Fitting an antibody to a response regulator from Aggregatilinea

How do you cover a greasy patch that is ringed by charges? This site on a response regulator from Aggregatilinea sets leucine, valine, methionine and proline among aspartates, lysines and an arginine. A binder has to displace water from the nonpolar surface while accommodating neighbours of either sign.

The target, possibly a single domain of the protein: MPKILVVEDDGDLLYLYGTVLTRRGYGIEPVKRSADALLHLTNEPFDLIILDIGMPDISGLRILEFTHGDARLKQIPVIVVSANEQNASSARAWGVQHFFVKPVKMQDLVTLVDRLLQSSGGETGQT

The starting antibody Fv: VH: EVKLLESGPGLVAPSESLSITCTISGFDISKKSISWIRQPPGKGLEWLGVIWEGGSTDFNSLFKSRLSITRDNSKSQVFLEMDSLQTDDTAMYYCAKNIDPVLLDYWGQGTSVTVSS VL: EIVMTQSPKFMSTSIGDRVNITCKATQNIDEWLTWYQQKPGQSPQALIFLADERQTGVPARFTGSGSGTDFTLTINNVKSEDLADYFCLQVDSDELTFGSGTKLEIK

This is the structural model for those sequences.
């Protein structure tokens, strides 16, 4: 079961992302704070990171810096979500290829998640 | 406790403009999206538009030319402006909190607007 | 614009009955549909999102089903407090559209 780290300080959105992606058969680790995300990344594996930039205690860009600087973690695909489209260039500087400006159509997010996790894992739901 | 409260003019003359304020407590409006919805007497709900977390807006295409939605984050207020009112713009007007874009989870009590000479 | 057509417009039922209210979309919206209840003199309240996910506090006798273009809200074992108008809302596009509404009356 592919496992997704979801980093989002808005509890409503975190609940929504969790509900939508769990219905698709993915494991979800929801975190509200960047510091907690860093702890999870150190202690357990993930197949995808969904990251909202603009977290209150630590910028989401520090998560990108952390994963980019680690040979294991930089292989994990990252989807960045932001209310501010100006953050796209900062995310691209850390190698992020998938950027959404809020509001994100959940259909578009789900389609991308399925594509990224199907091509990397090639797994459950072969029928 | 999440609370949204609409306040508006009550009565507006035809061809004049409407301004309604949504005053919000219980959450930070710079981090949330707010929709405006109206309900003509005895009729269904009409979604008018939204201001998203980042400040961009989307509108119902039937009303887009007459609508403006703005906000003042420091006052925790969202504003609906509508121009060139006619009698069929008479309705209850609501603001509601979006969980983007899927769910209007908290609604104000509404404010009644009558357009009459 | 995505048009949502609800039926029936009016329904009269008895306590204990099972009621189905339908919404039809003019194009595929997958599961991106929400149901709302509006009791007399009140603001609307969310019942179901993602076509079949019940909001916290909503009784289990309310269920949603469907995907694509055809959606159903089912009320099992209707109670007197279910007297309300019911609305669907498509949330697949940037322009959100409500269904025309269904008034449920209790005999």

Numbering runs sequentially along each chain rather than following an antibody scheme. Every structure and binding outcome here is computed, and none is measured.

At the start, the heavy chain faces target D10, D12, L16, K102 and P103, while the light chain covers the target helix from Y15 to R23, plus M106 and Q107. Each mutant is compared with the reference, the best design so far, and a change is kept only if it improves the prediction.

Does the heavy-chain K31R mutant gain or lose predicted affinity? Neither; it stays about level. The lysine only grazes target D10 and G54. Arginine forms a salt bridge with target D9 but also approaches the positive K102, so attraction and repulsion may cancel.

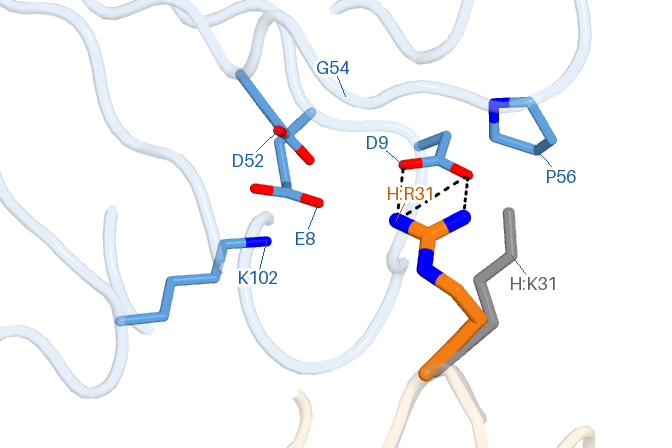
Heavy-chain K31R near target D9 and K102, with the old side chain gray, the new one orange and target residues blue. Throughout, dashed lines are the polar contacts of just the one model drawn; only those that persist from model to model count as bonds in the text.

Could light-chain W32Y give a tighter hold in the model? No, the predicted hold is looser. Tryptophan spans target V20, M106 and Q107, whereas tyrosine keeps only M106, and light-chain L50 loses contact with target R23. The smaller ring probably cannot reach across both helices.

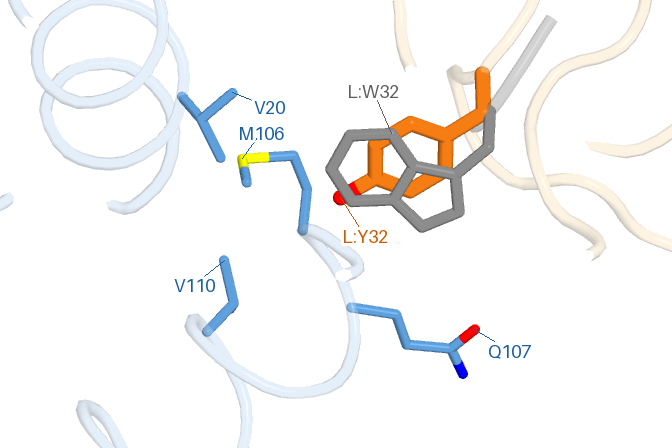
Light-chain W32Y beside target V20, M106 and Q107.

How does computed binding shift, if at all, with heavy-chain E53F? It shifts downward. Glutamate rests against target A83 and pairs with the charge of K102. Phenylalanine touches target A83, K102 and P103, but the added packing apparently cannot repay the lost salt bridge.

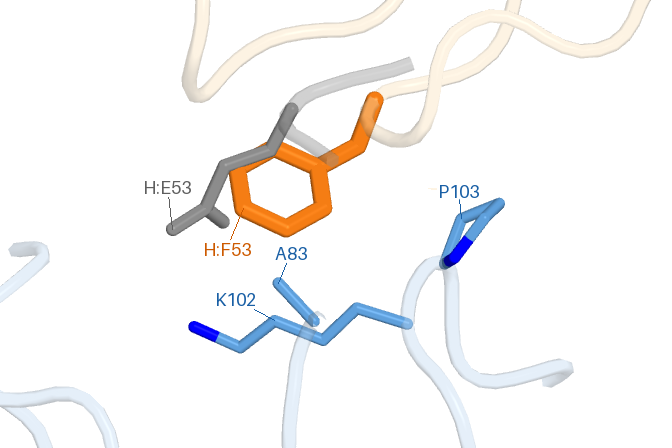
Heavy-chain E53F with target A83, K102 and P103.

What does light-chain L50F do to predicted binding? It impairs it. Leucine lies against target T19, V20 and R23. Phenylalanine gives up T19 and adds a backbone hydrogen bond to R23. Heavy-chain V102 gains target M106 and light-chain F49 gains target T19, but light-chain W32 loses target V20, suggesting that the bulkier ring unsettles its neighbours.

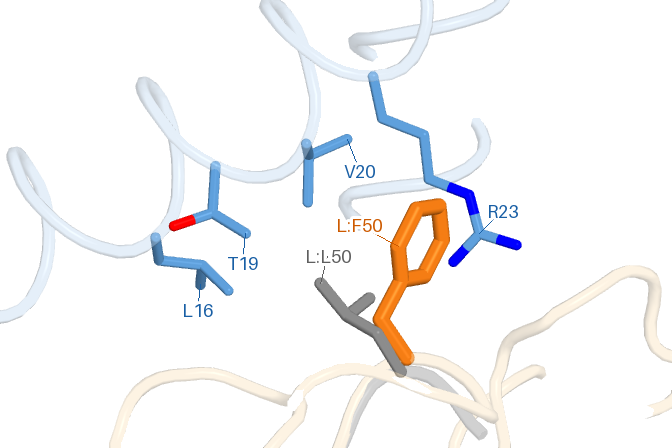
Light-chain L50F along target L16, T19, V20 and R23.

Is heavy-chain D100N expected to gain or lose affinity? It gains predicted affinity and becomes the reference. In the third heavy-chain binding loop, aspartate leans on target P103, while asparagine lightly brushes L13, L16, P103, V104 and M106. With no firm new contact, the likely benefit is that a neutral amide is cheaper than a charge to place in these nonpolar surroundings.

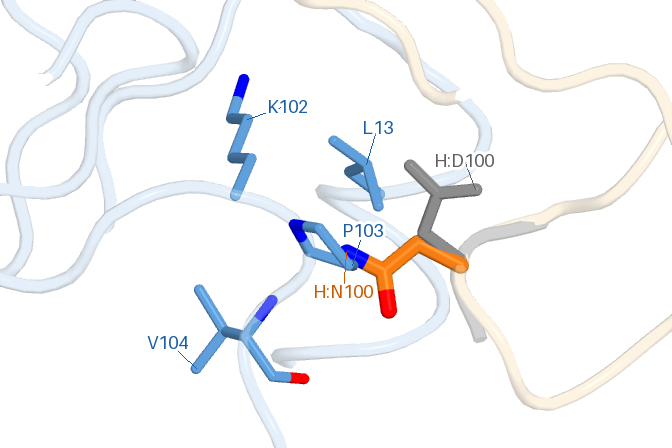
Heavy-chain D100N near target L13, P103 and V104.

Could light-chain E53W tighten the modelled grip? No, it loosens it. Glutamate contacts target T19 and R23, forming a salt bridge with the arginine. Tryptophan retains only T19. Heavy-chain N100 settles against target L16, but losing the R23 pairing seems to matter more.

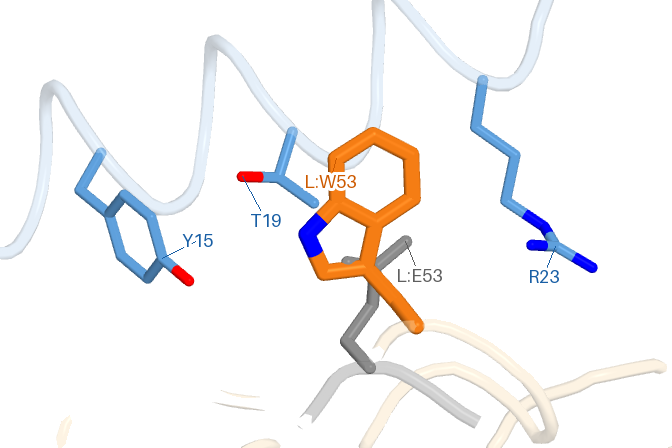
Light-chain E53W beside target Y15, T19 and R23.

Which way, if any, does light-chain W32L move predicted binding? Sharply downward. Leucine keeps target M106 but drops V20 and Q107, and light-chain L50 again parts from target R23. Tyrosine loses the same contacts, so these alone don't explain the steeper fall. A broad aromatic face may be what counts, which tyrosine partly supplies and leucine lacks.

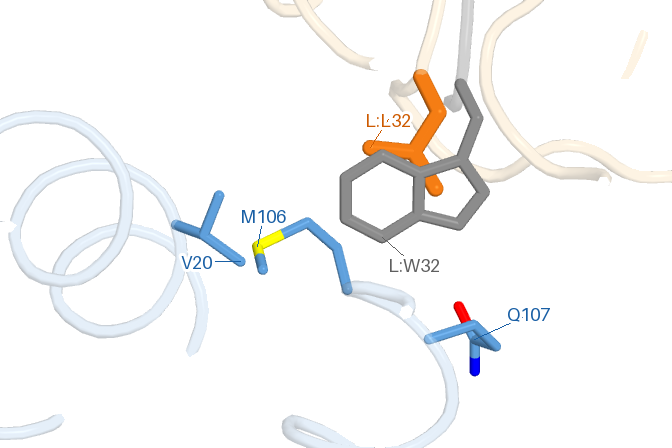
Light-chain W32L with target V20, M106 and Q107.

What effect does light-chain D92Y have on computed binding? It leaves it essentially unchanged. Aspartate skims target K105 and Q107, while tyrosine lies against Q107 with a backbone hydrogen bond to it. The closer contact brings no clear benefit, and the reference keeps aspartate.

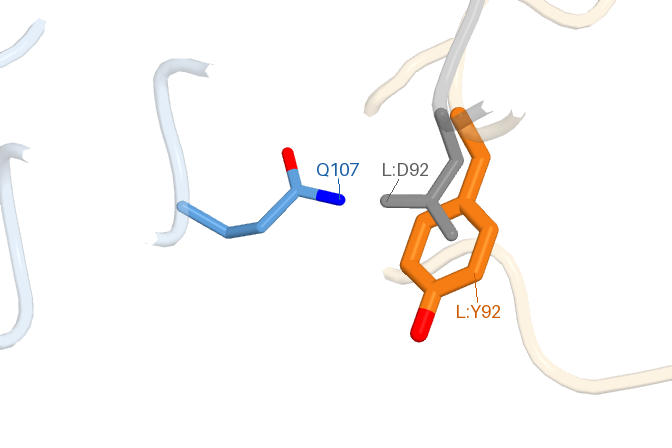
Light-chain D92Y next to target Q107.

Does predicted affinity rise or fall with light-chain D52S? Neither; it is roughly conserved. Aspartate's salt bridge to target R23 becomes a hydrogen bond from serine. That may suffice because light-chain E53 still offers the arginine a negative partner.

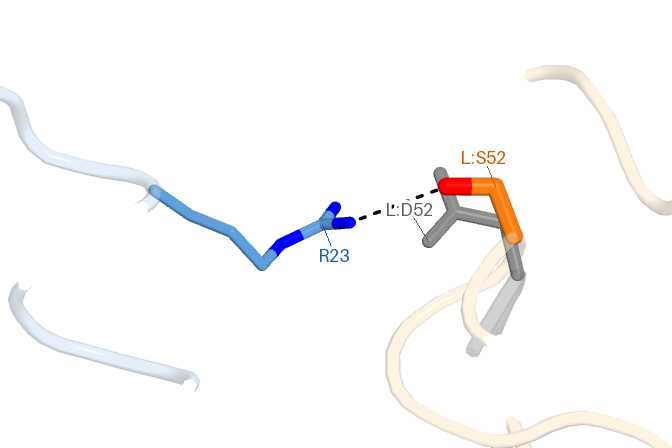
Light-chain D52S next to target R23.

Might heavy-chain K32H hold the target more tightly in the model? No, the predicted hold weakens. Lysine forms salt bridges with target D10 and D12, whereas histidine only hydrogen-bonds to D10. The bridge from heavy-chain E53 to target K102 also disappears. Shorter and mostly neutral, histidine is probably a poor match for this acidic spot.

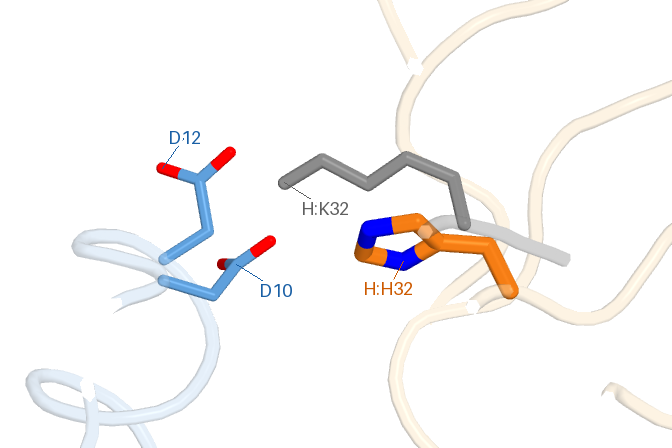
Heavy-chain K32H facing target D10 and D12.

Does light-chain D52N shift computed binding? Not appreciably. Like serine, asparagine replaces the salt bridge to target R23 with a hydrogen bond, which suggests that a neutral polar group is enough here.

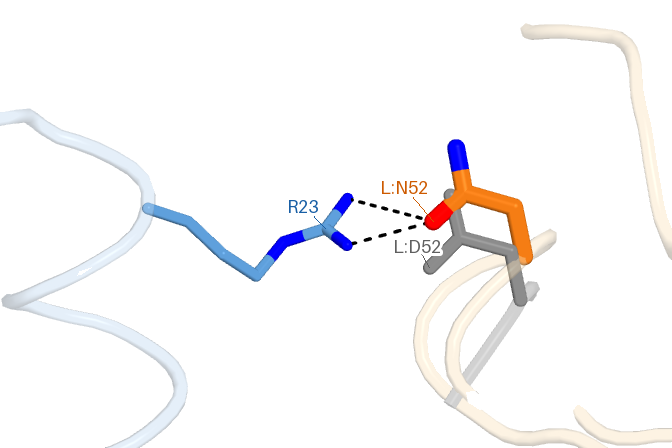
Light-chain D52N beside target R23.

What does heavy-chain I99D do to modelled binding? It impairs it severely. Isoleucine sits against target D12 and L16. Aspartate keeps L16 but brings a negative charge close to D12. Heavy-chain P101 gains target L16 and M106, yet heavy-chain K32 and E53 lose their bridges to target D12 and K102 respectively, and heavy-chain V102 leaves target L16. Repulsion plausibly disturbs the whole neighbourhood.

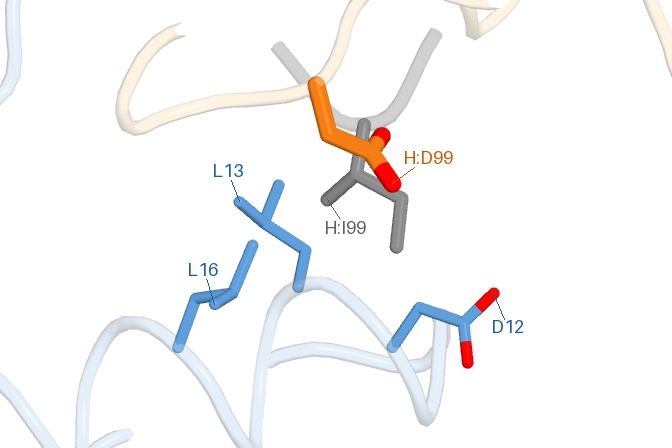
Heavy-chain I99D among target D12, L13 and L16.

Does the heavy-chain P101N mutant gain or lose predicted affinity? It gains a great deal, and the reference now carries this change alongside D100N. Neither proline nor asparagine has a lasting contact with the target, so direct contacts don't explain the gain. Neighbouring heavy-chain N100 does now rest on target L16. Perhaps removing proline's backbone constraint lets the loop seat itself better.

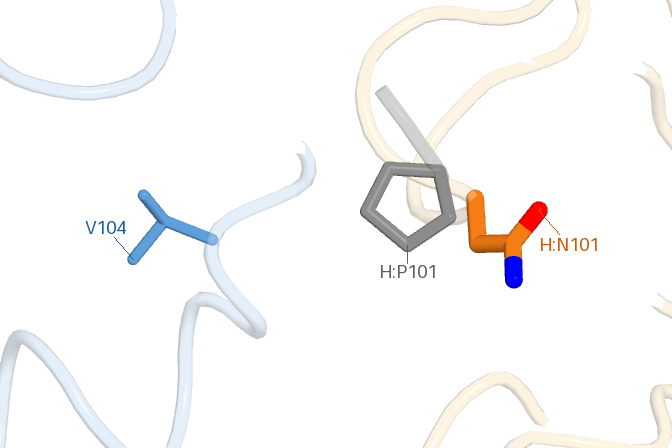
Heavy-chain P101N with target V104.

Could heavy-chain K32Y give a firmer predicted hold? No, a looser one. The reference lysine lies against target D10 and forms salt bridges with D10 and D12, while tyrosine finds no stable partner. Light-chain F49 picks up target L16, but as with histidine, the missing positive charge is the likely cost.

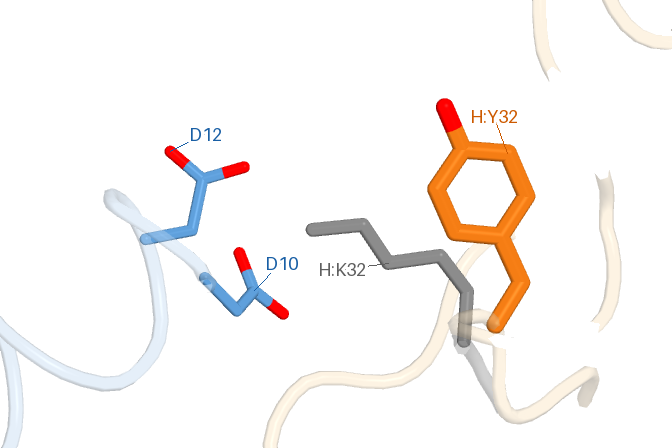
Heavy-chain K32Y near target D10 and D12.

How, if at all, does computed binding move with light-chain D94W? It hardly moves. Aspartate's salt bridge to target K105 gives way to tryptophan lying across P103, V104 and K105. The exchange of charge pairing for surface coverage appears about even.

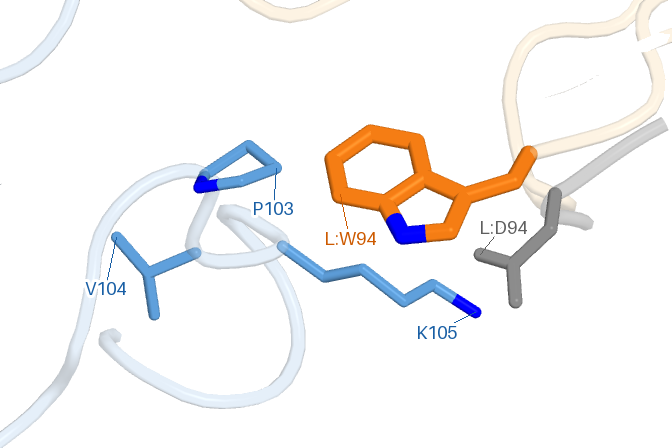
Light-chain D94W alongside target P103, V104 and K105.

What does light-chain S93G do to predicted binding? It leaves it much the same. Serine and glycine each make only glancing contact with target K105, so the side chain probably contributes little.

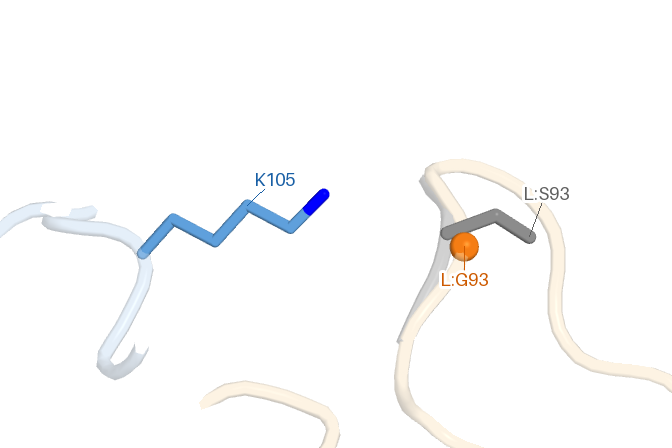
Light-chain S93G near target K105.

The best design overall carries heavy-chain D100N and P101N. It is predicted to bind far better than the start, and its interface is modelled with confidence.

Its sequence: VH: EVKLLESGPGLVAPSESLSITCTISGFDISKKSISWIRQPPGKGLEWLGVIWEGGSTDFNSLFKSRLSITRDNSKSQVFLEMDSLQTDDTAMYYCAKNINNVLLDYWGQGTSVTVSS VL: EIVMTQSPKFMSTSIGDRVNITCKATQNIDEWLTWYQQKPGQSPQALIFLADERQTGVPARFTGSGSGTDFTLTINNVKSEDLADYFCLQVDSDELTFGSGTKLEIK

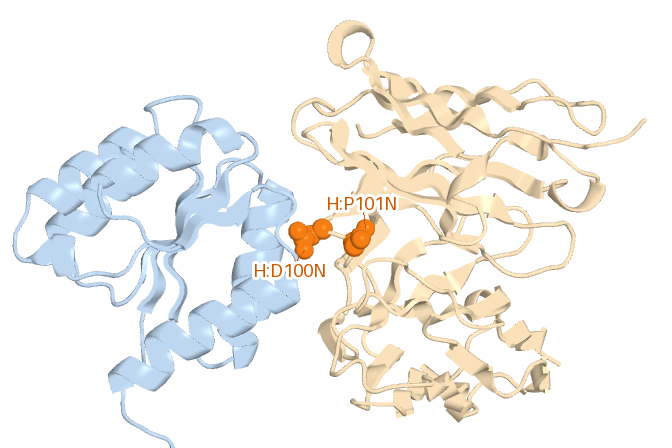
The final complex, with the target pale blue, the binder pale orange and the side chains changed by heavy-chain D100N and P101N as orange spheres.

So what does this target want? Over its nonpolar centre, the predictions favor uncharged side chains that fit closely: heavy-chain I99 and V102 against target L16, the broad ring of light-chain W32 across target V20, M106 and Q107, and leucine rather than phenylalanine at light-chain 50. They also favor asparagine at heavy-chain 100 and 101. In the final model, heavy-chain N100 contacts target L16 and M106 and hydrogen-bonds to the V104 backbone, while its neighbour seems to help indirectly.

Around the rim, the predictions favor complementary charges: heavy-chain K32 for target D10 and D12, heavy-chain E53 for target K102, and light-chain E53 for target R23. Light-chain 52 accepts small neutral polar residues, and light-chain 92, 93 and 94 tolerate the changes tried. The models argue against trading those key charges for rings, and most strongly against swapping light-chain W32 for leucine or placing an acid at heavy-chain 99, beside target D12.